Researcher: The target is a Uma2 family endonuclease from Acetobacteraceae: MDTVLDRPWTAEAFLAWEDRQEGKHEFDGQHVIEMTGGSIAHQRIVFNLCLALMGLIGDRPLLVVQEMRVRAGASVRYPDVVICAGPLDQTIRTLTDALAAFEVLSDDTATTDRVKKLLDYAALPSLRSYVLLEQTAVAATLFRREPGGPWIATAHTEGTLDLPGLGITLPLTDLYSGLSFPAG

The starting design is a 68-residue minibinder: MKITIVKVDIPLEDDDDDDDDDDGNNRVLAKKIKEFLEELANFADDVTVETDGDTFTFRFEFDEDDDE

How does it sit?

Modeller: The binder's helix lays F36, E39, L40 and F43 against the target helix around V115, while its first strand pairs with the target strand at W151. All structures and changes in binding here are predictions, not measurements.

Researcher: Binder I33 rests against target A155. I33→N would impair predicted recognition. True?

Modeller: Not true; predicted recognition improves, and this becomes the parent. N33 only grazes target T141 and A155, while binder K32 gains a salt bridge to target E134. A smaller, polar residue may let the helix settle differently.

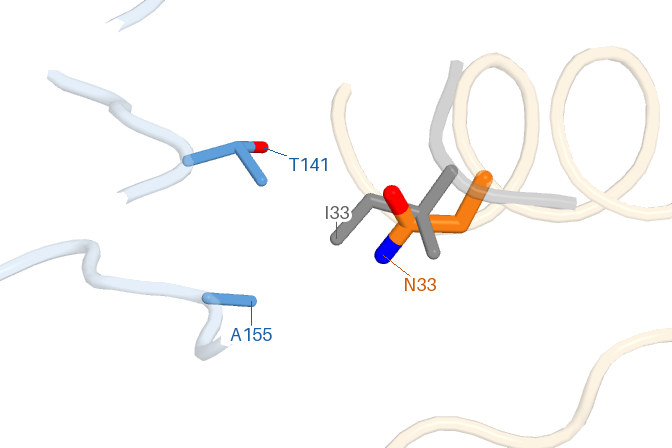
I33→N beside target T141 and A155, with the old side chain gray, the new orange and target residues blue. The close-ups each come from a single predicted structure, whose polar contacts are dashed; the text goes by what most predictions agree on, which may be fewer bonds.

Researcher: Binder K2 meets target P150 and W151; F36 contacts target R114, V115, L118 and F143. Does K2→L/F36→M compromise recognition?

Modeller: No, predicted recognition is about the same, so the parent stays. L2 makes only glancing contact, but M36 still reaches R114 and F143, perhaps sufficiently replacing the ring.

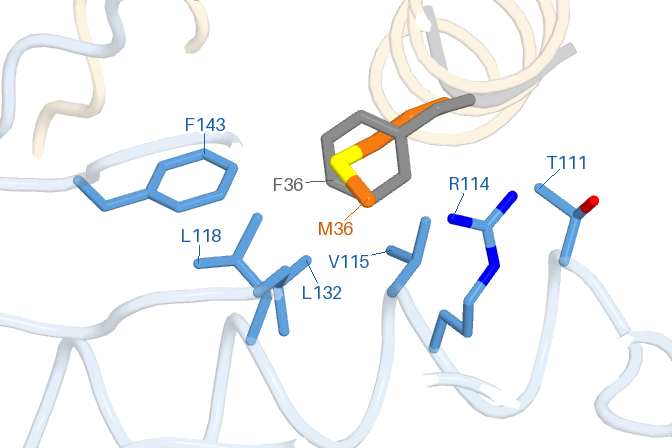
F36→M among target R114, V115, L118 and F143.

Researcher: Binder F43 covers target T112, V115, K116 and L119. Weaker or stronger with F43→W?

Modeller: Neither, as modelled. Tryptophan covers the same residues, so its larger ring seems to fit without adding anything.

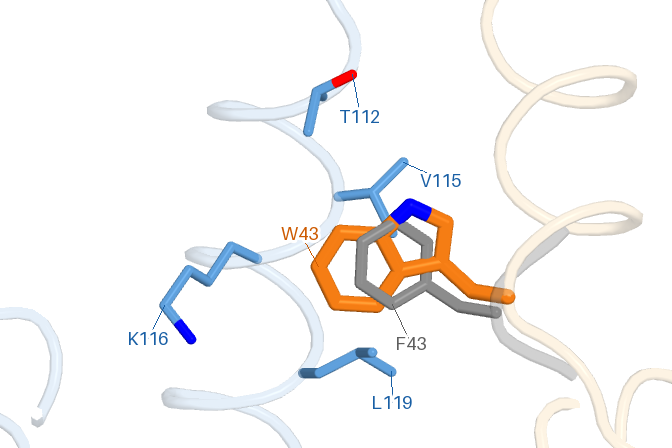
F43→W against target T112, V115, K116 and L119.

Researcher: Binder F62, on the third strand, touches target L119. Which direction does affinity move with F62→R?

Modeller: Downward, in the prediction, and the binder cannot be placed reliably. A charge probably suits this hydrophobic spot poorly, though the binder's own fold could also suffer.

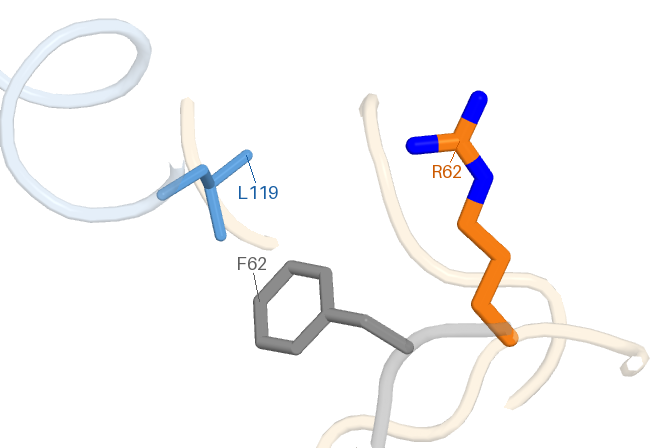
F62→R near target L119.

Researcher: Binder E39 lies against target T111, T112 and V115, hydrogen-bonding to T112. E39→R would impair recognition. True?

Modeller: True, predicted recognition is impaired. R39 keeps the hydrogen bond and the T111 contact but leaves V115. Lost packing may contribute, as may positive charge near target R114 and K116.

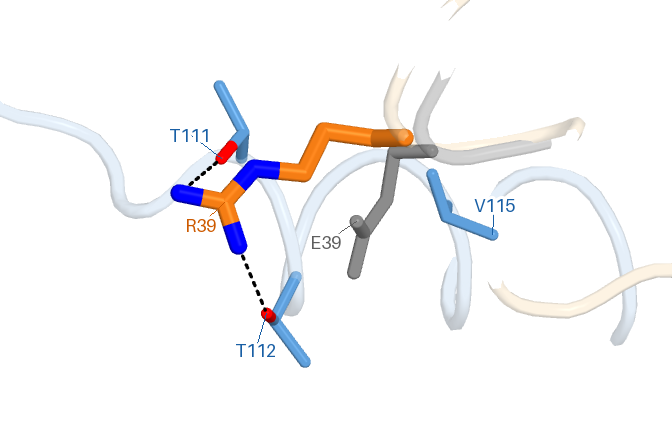
E39→R beside target T111, T112 and V115.

Researcher: Binder I3 touches target L118 and W151, and L29 touches target A139 and A155. Does I3→M/L29→G compromise recognition?

Modeller: Yes, predicted recognition is compromised, with no dependable binding arrangement. Glycine removes a side chain and may loosen the helix, but either substitution could be responsible.

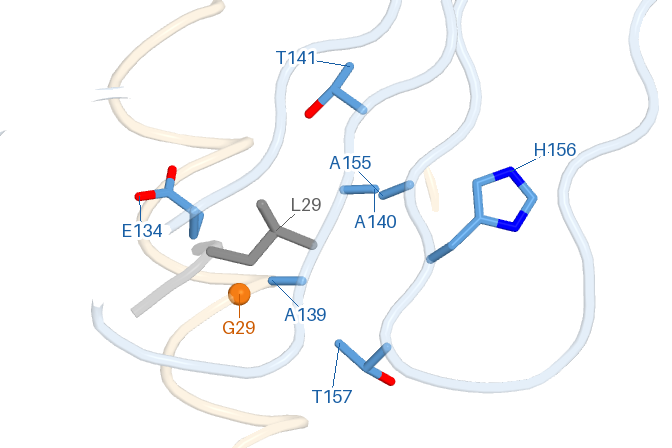
L29→G near target A139 and A155.

Researcher: Binder K7, in the first strand, has no steady target contact. Weaker or stronger with K7→I?

Modeller: Stronger, by prediction, making this the parent. I7 sits against target A153, and binder I5, V6 and P11 gain contacts with target F143, I152 and A155, respectively. Isoleucine favors strands and probably helps seat this one along the target's sheet.

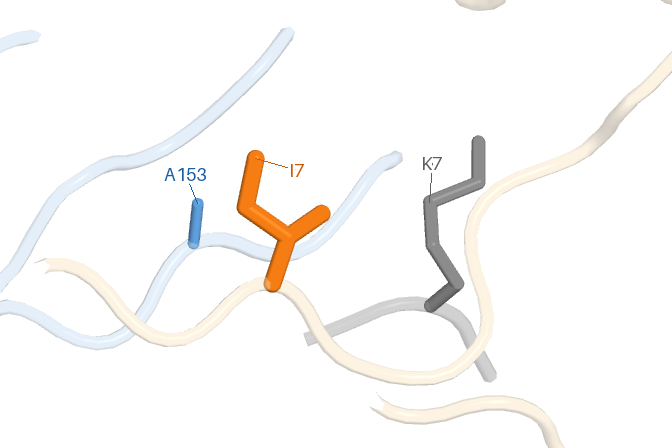
K7→I by target A153, with the old binder laid onto the new pose.

Researcher: Binder I5 nestles against target L118, F143 and W151; E39 still meets target T111, T112 and V115. Where does affinity move with I5→Y/E39→M?

Modeller: Sharply downward, as computed. Y5 merely brushes W151, M39 loses the T112 hydrogen bond, and neighboring strand contacts disappear. Tyrosine may be too bulky, though the two effects cannot be separated.

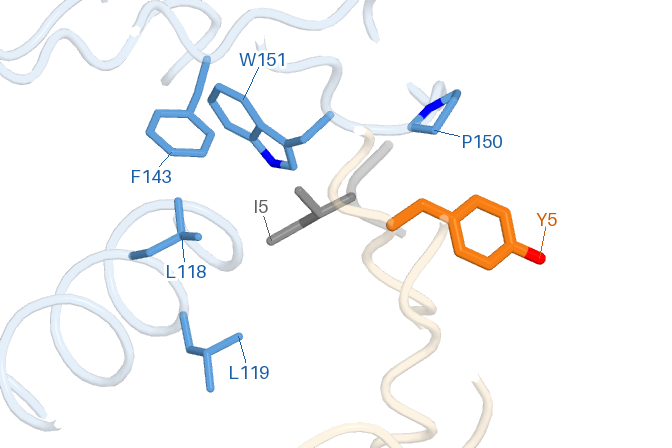
I5→Y near target L118, F143 and W151.

Researcher: With binder I7 on target A153 and E39 on that same threonine and valine patch, I7→R/E39→D would impair recognition. True?

Modeller: True, predicted recognition is greatly impaired. R7 scarcely reaches A153, and binder V8 loses its backbone bond there. The shorter D39 bonds to T111 and leaves T112 and V115. Either disruption could account for the drop.

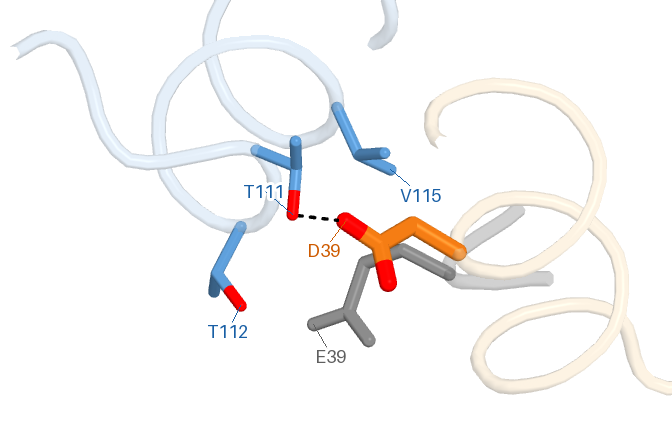
E39→D beside target T111, T112 and V115.

Researcher: Binder L29 touches target A139, and K32 forms salt bridges with target D107 and E134. Does L29→I/K32→R compromise recognition?

Modeller: No, predicted recognition improves, and both substitutions enter the parent. I29 contacts E134, while R32 keeps the E134 bridge and lies against target R114 despite their like charges. Binder N25 gains a hydrogen bond to target T136's backbone, and L40 reaches target L118. The helix may sit better, but neither substitution can take the credit alone.

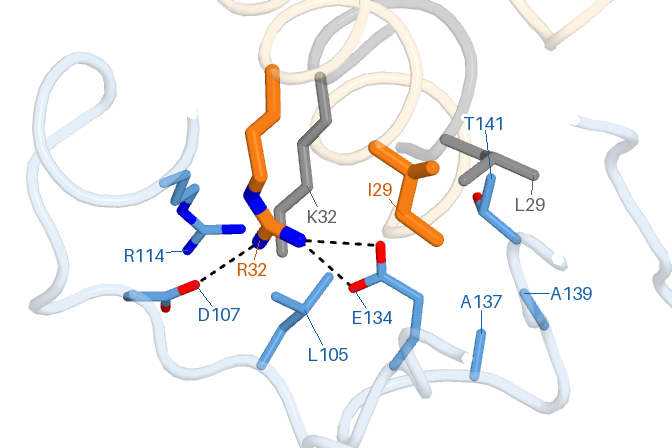
L29→I/K32→R near target D107, R114, E134 and A139.

Researcher: Binder F36 still contacts target R114, V115, L118 and F143. Weaker or stronger with F36→P?

Modeller: Predicted to be far weaker. P36 touches only target T111. Proline probably both vacates the hydrophobic patch and distorts the helix.

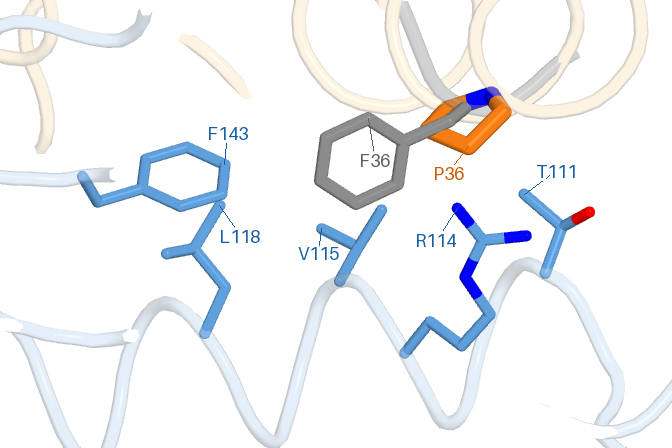
F36→P near target T111, R114, V115, L118 and F143.

Researcher: Binder T4 touches target P150 and pairs with W151's backbone; G24, in a loop, has no steady contact. Which way does affinity move with T4→I/G24→H?

Modeller: Nowhere much; predicted affinity stays put. I4 retains threonine's contacts, as backbone pairing allows. H24 bonds to target T136's backbone and touches target A137 and P182, but binder N25 gives up its own T136 bond, suggesting an even trade.

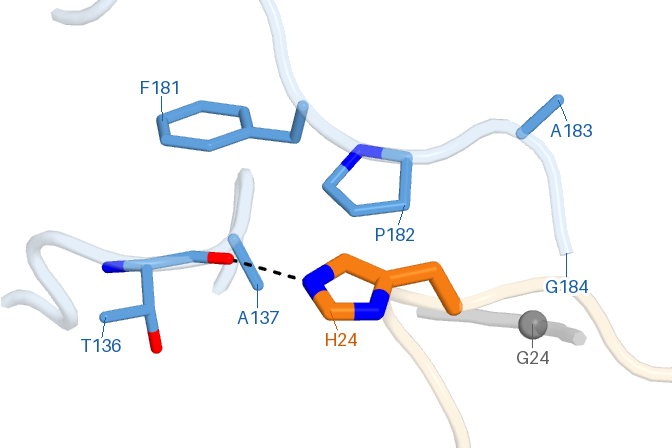
G24→H near target T136, A137 and P182, with the old binder laid onto the new pose.

Researcher: Binder E35 only grazes target T111. E35→G would impair recognition. True?

Modeller: True, predicted recognition is impaired. G35 grazes T111 too, so local contacts don't explain it. Glycine may destabilize the helix.

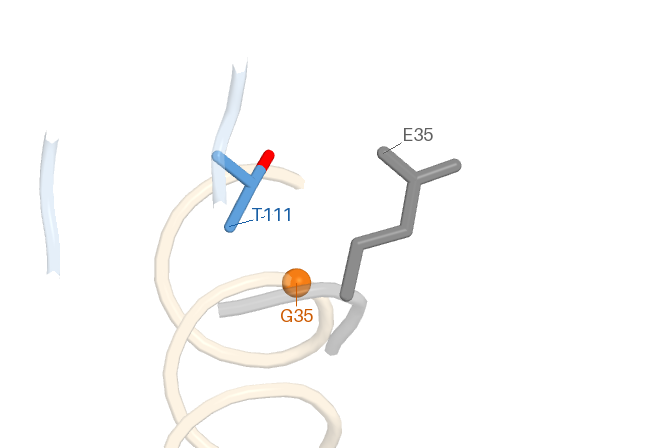
E35→G beside target T111.

Researcher: Binder G24 still lacks a steady partner. Does G24→H alone compromise recognition?

Modeller: No, predicted recognition is essentially unaffected, and the parent stays. H24 again reaches target T136, A137 and P182, while binder N25 shifts toward target V138 and binder I5 and I10 lose contacts. Gains and losses apparently cancel.

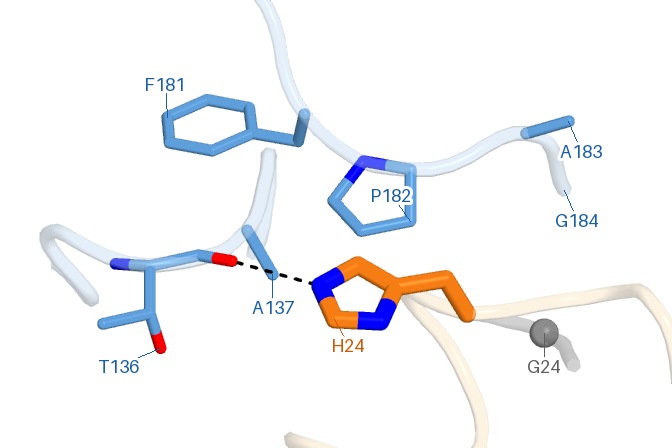
G24→H alone near target T136, A137 and P182, with the old binder laid onto the new pose.

Researcher: Binder D21, in the acidic loop, makes no lasting target contact. Weaker or stronger with D21→E?

Modeller: Neither, in the prediction. E21 finds no partner either and keeps the same charge.

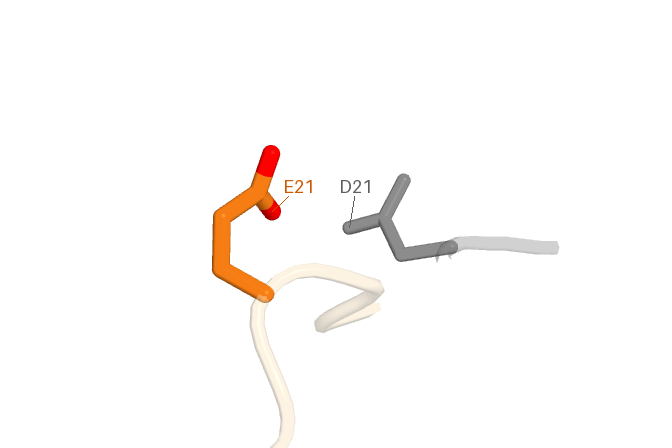
D21→E, with the old binder laid onto the new pose and no target residue close enough to draw.

Researcher: Binder F36 remains on target R114, V115, L118 and F143. Where does affinity move with F36→M alone?

Modeller: Predicted affinity holds about level. M36 only skims target T111, V115, L118 and L132, so contacts don't explain the tolerance. Unlike proline, methionine presumably preserves the helix.

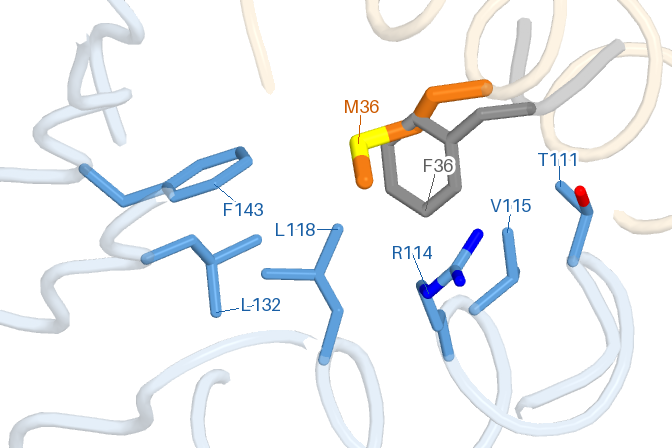
F36→M near target T111, V115, L118 and L132.

Researcher: Which design comes out best?

Modeller: The one carrying K7→I/L29→I/K32→R/I33→N, predicted to bind far better than the start: MKITIVIVDIPLEDDDDDDDDDDGNNRVIAKRNKEFLEELANFADDVTVETDGDTFTFRFEFDEDDDE

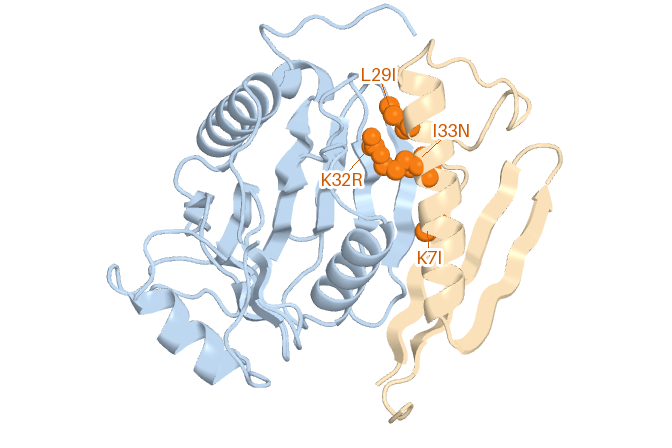
The whole final complex, target pale blue and binder pale orange, with side chains that differ from the start as orange spheres.

Researcher: What does this target want from a binder?

Modeller: The predictions favor a strand that pairs its backbone with target W151 and A153, with isoleucine at binder positions 5 and 7. Beside it, they favor hydrophobic cover for target V115, L118, L119 and F143: phenylalanine or methionine at binder 36, leucine at 40, and aromatic rings at 43 and 62. Glutamate at 39 suits target T112, asparagine beats isoleucine at 33, and I29 with R32 works as a pair near target E134.

They disfavor glycine or proline within the helix and arginine at 39 or 62. Tyrosine at 5 and arginine at 7 are suspect, though seen only in paired substitutions. The loop changes at 21 and 24 bring no predicted gain.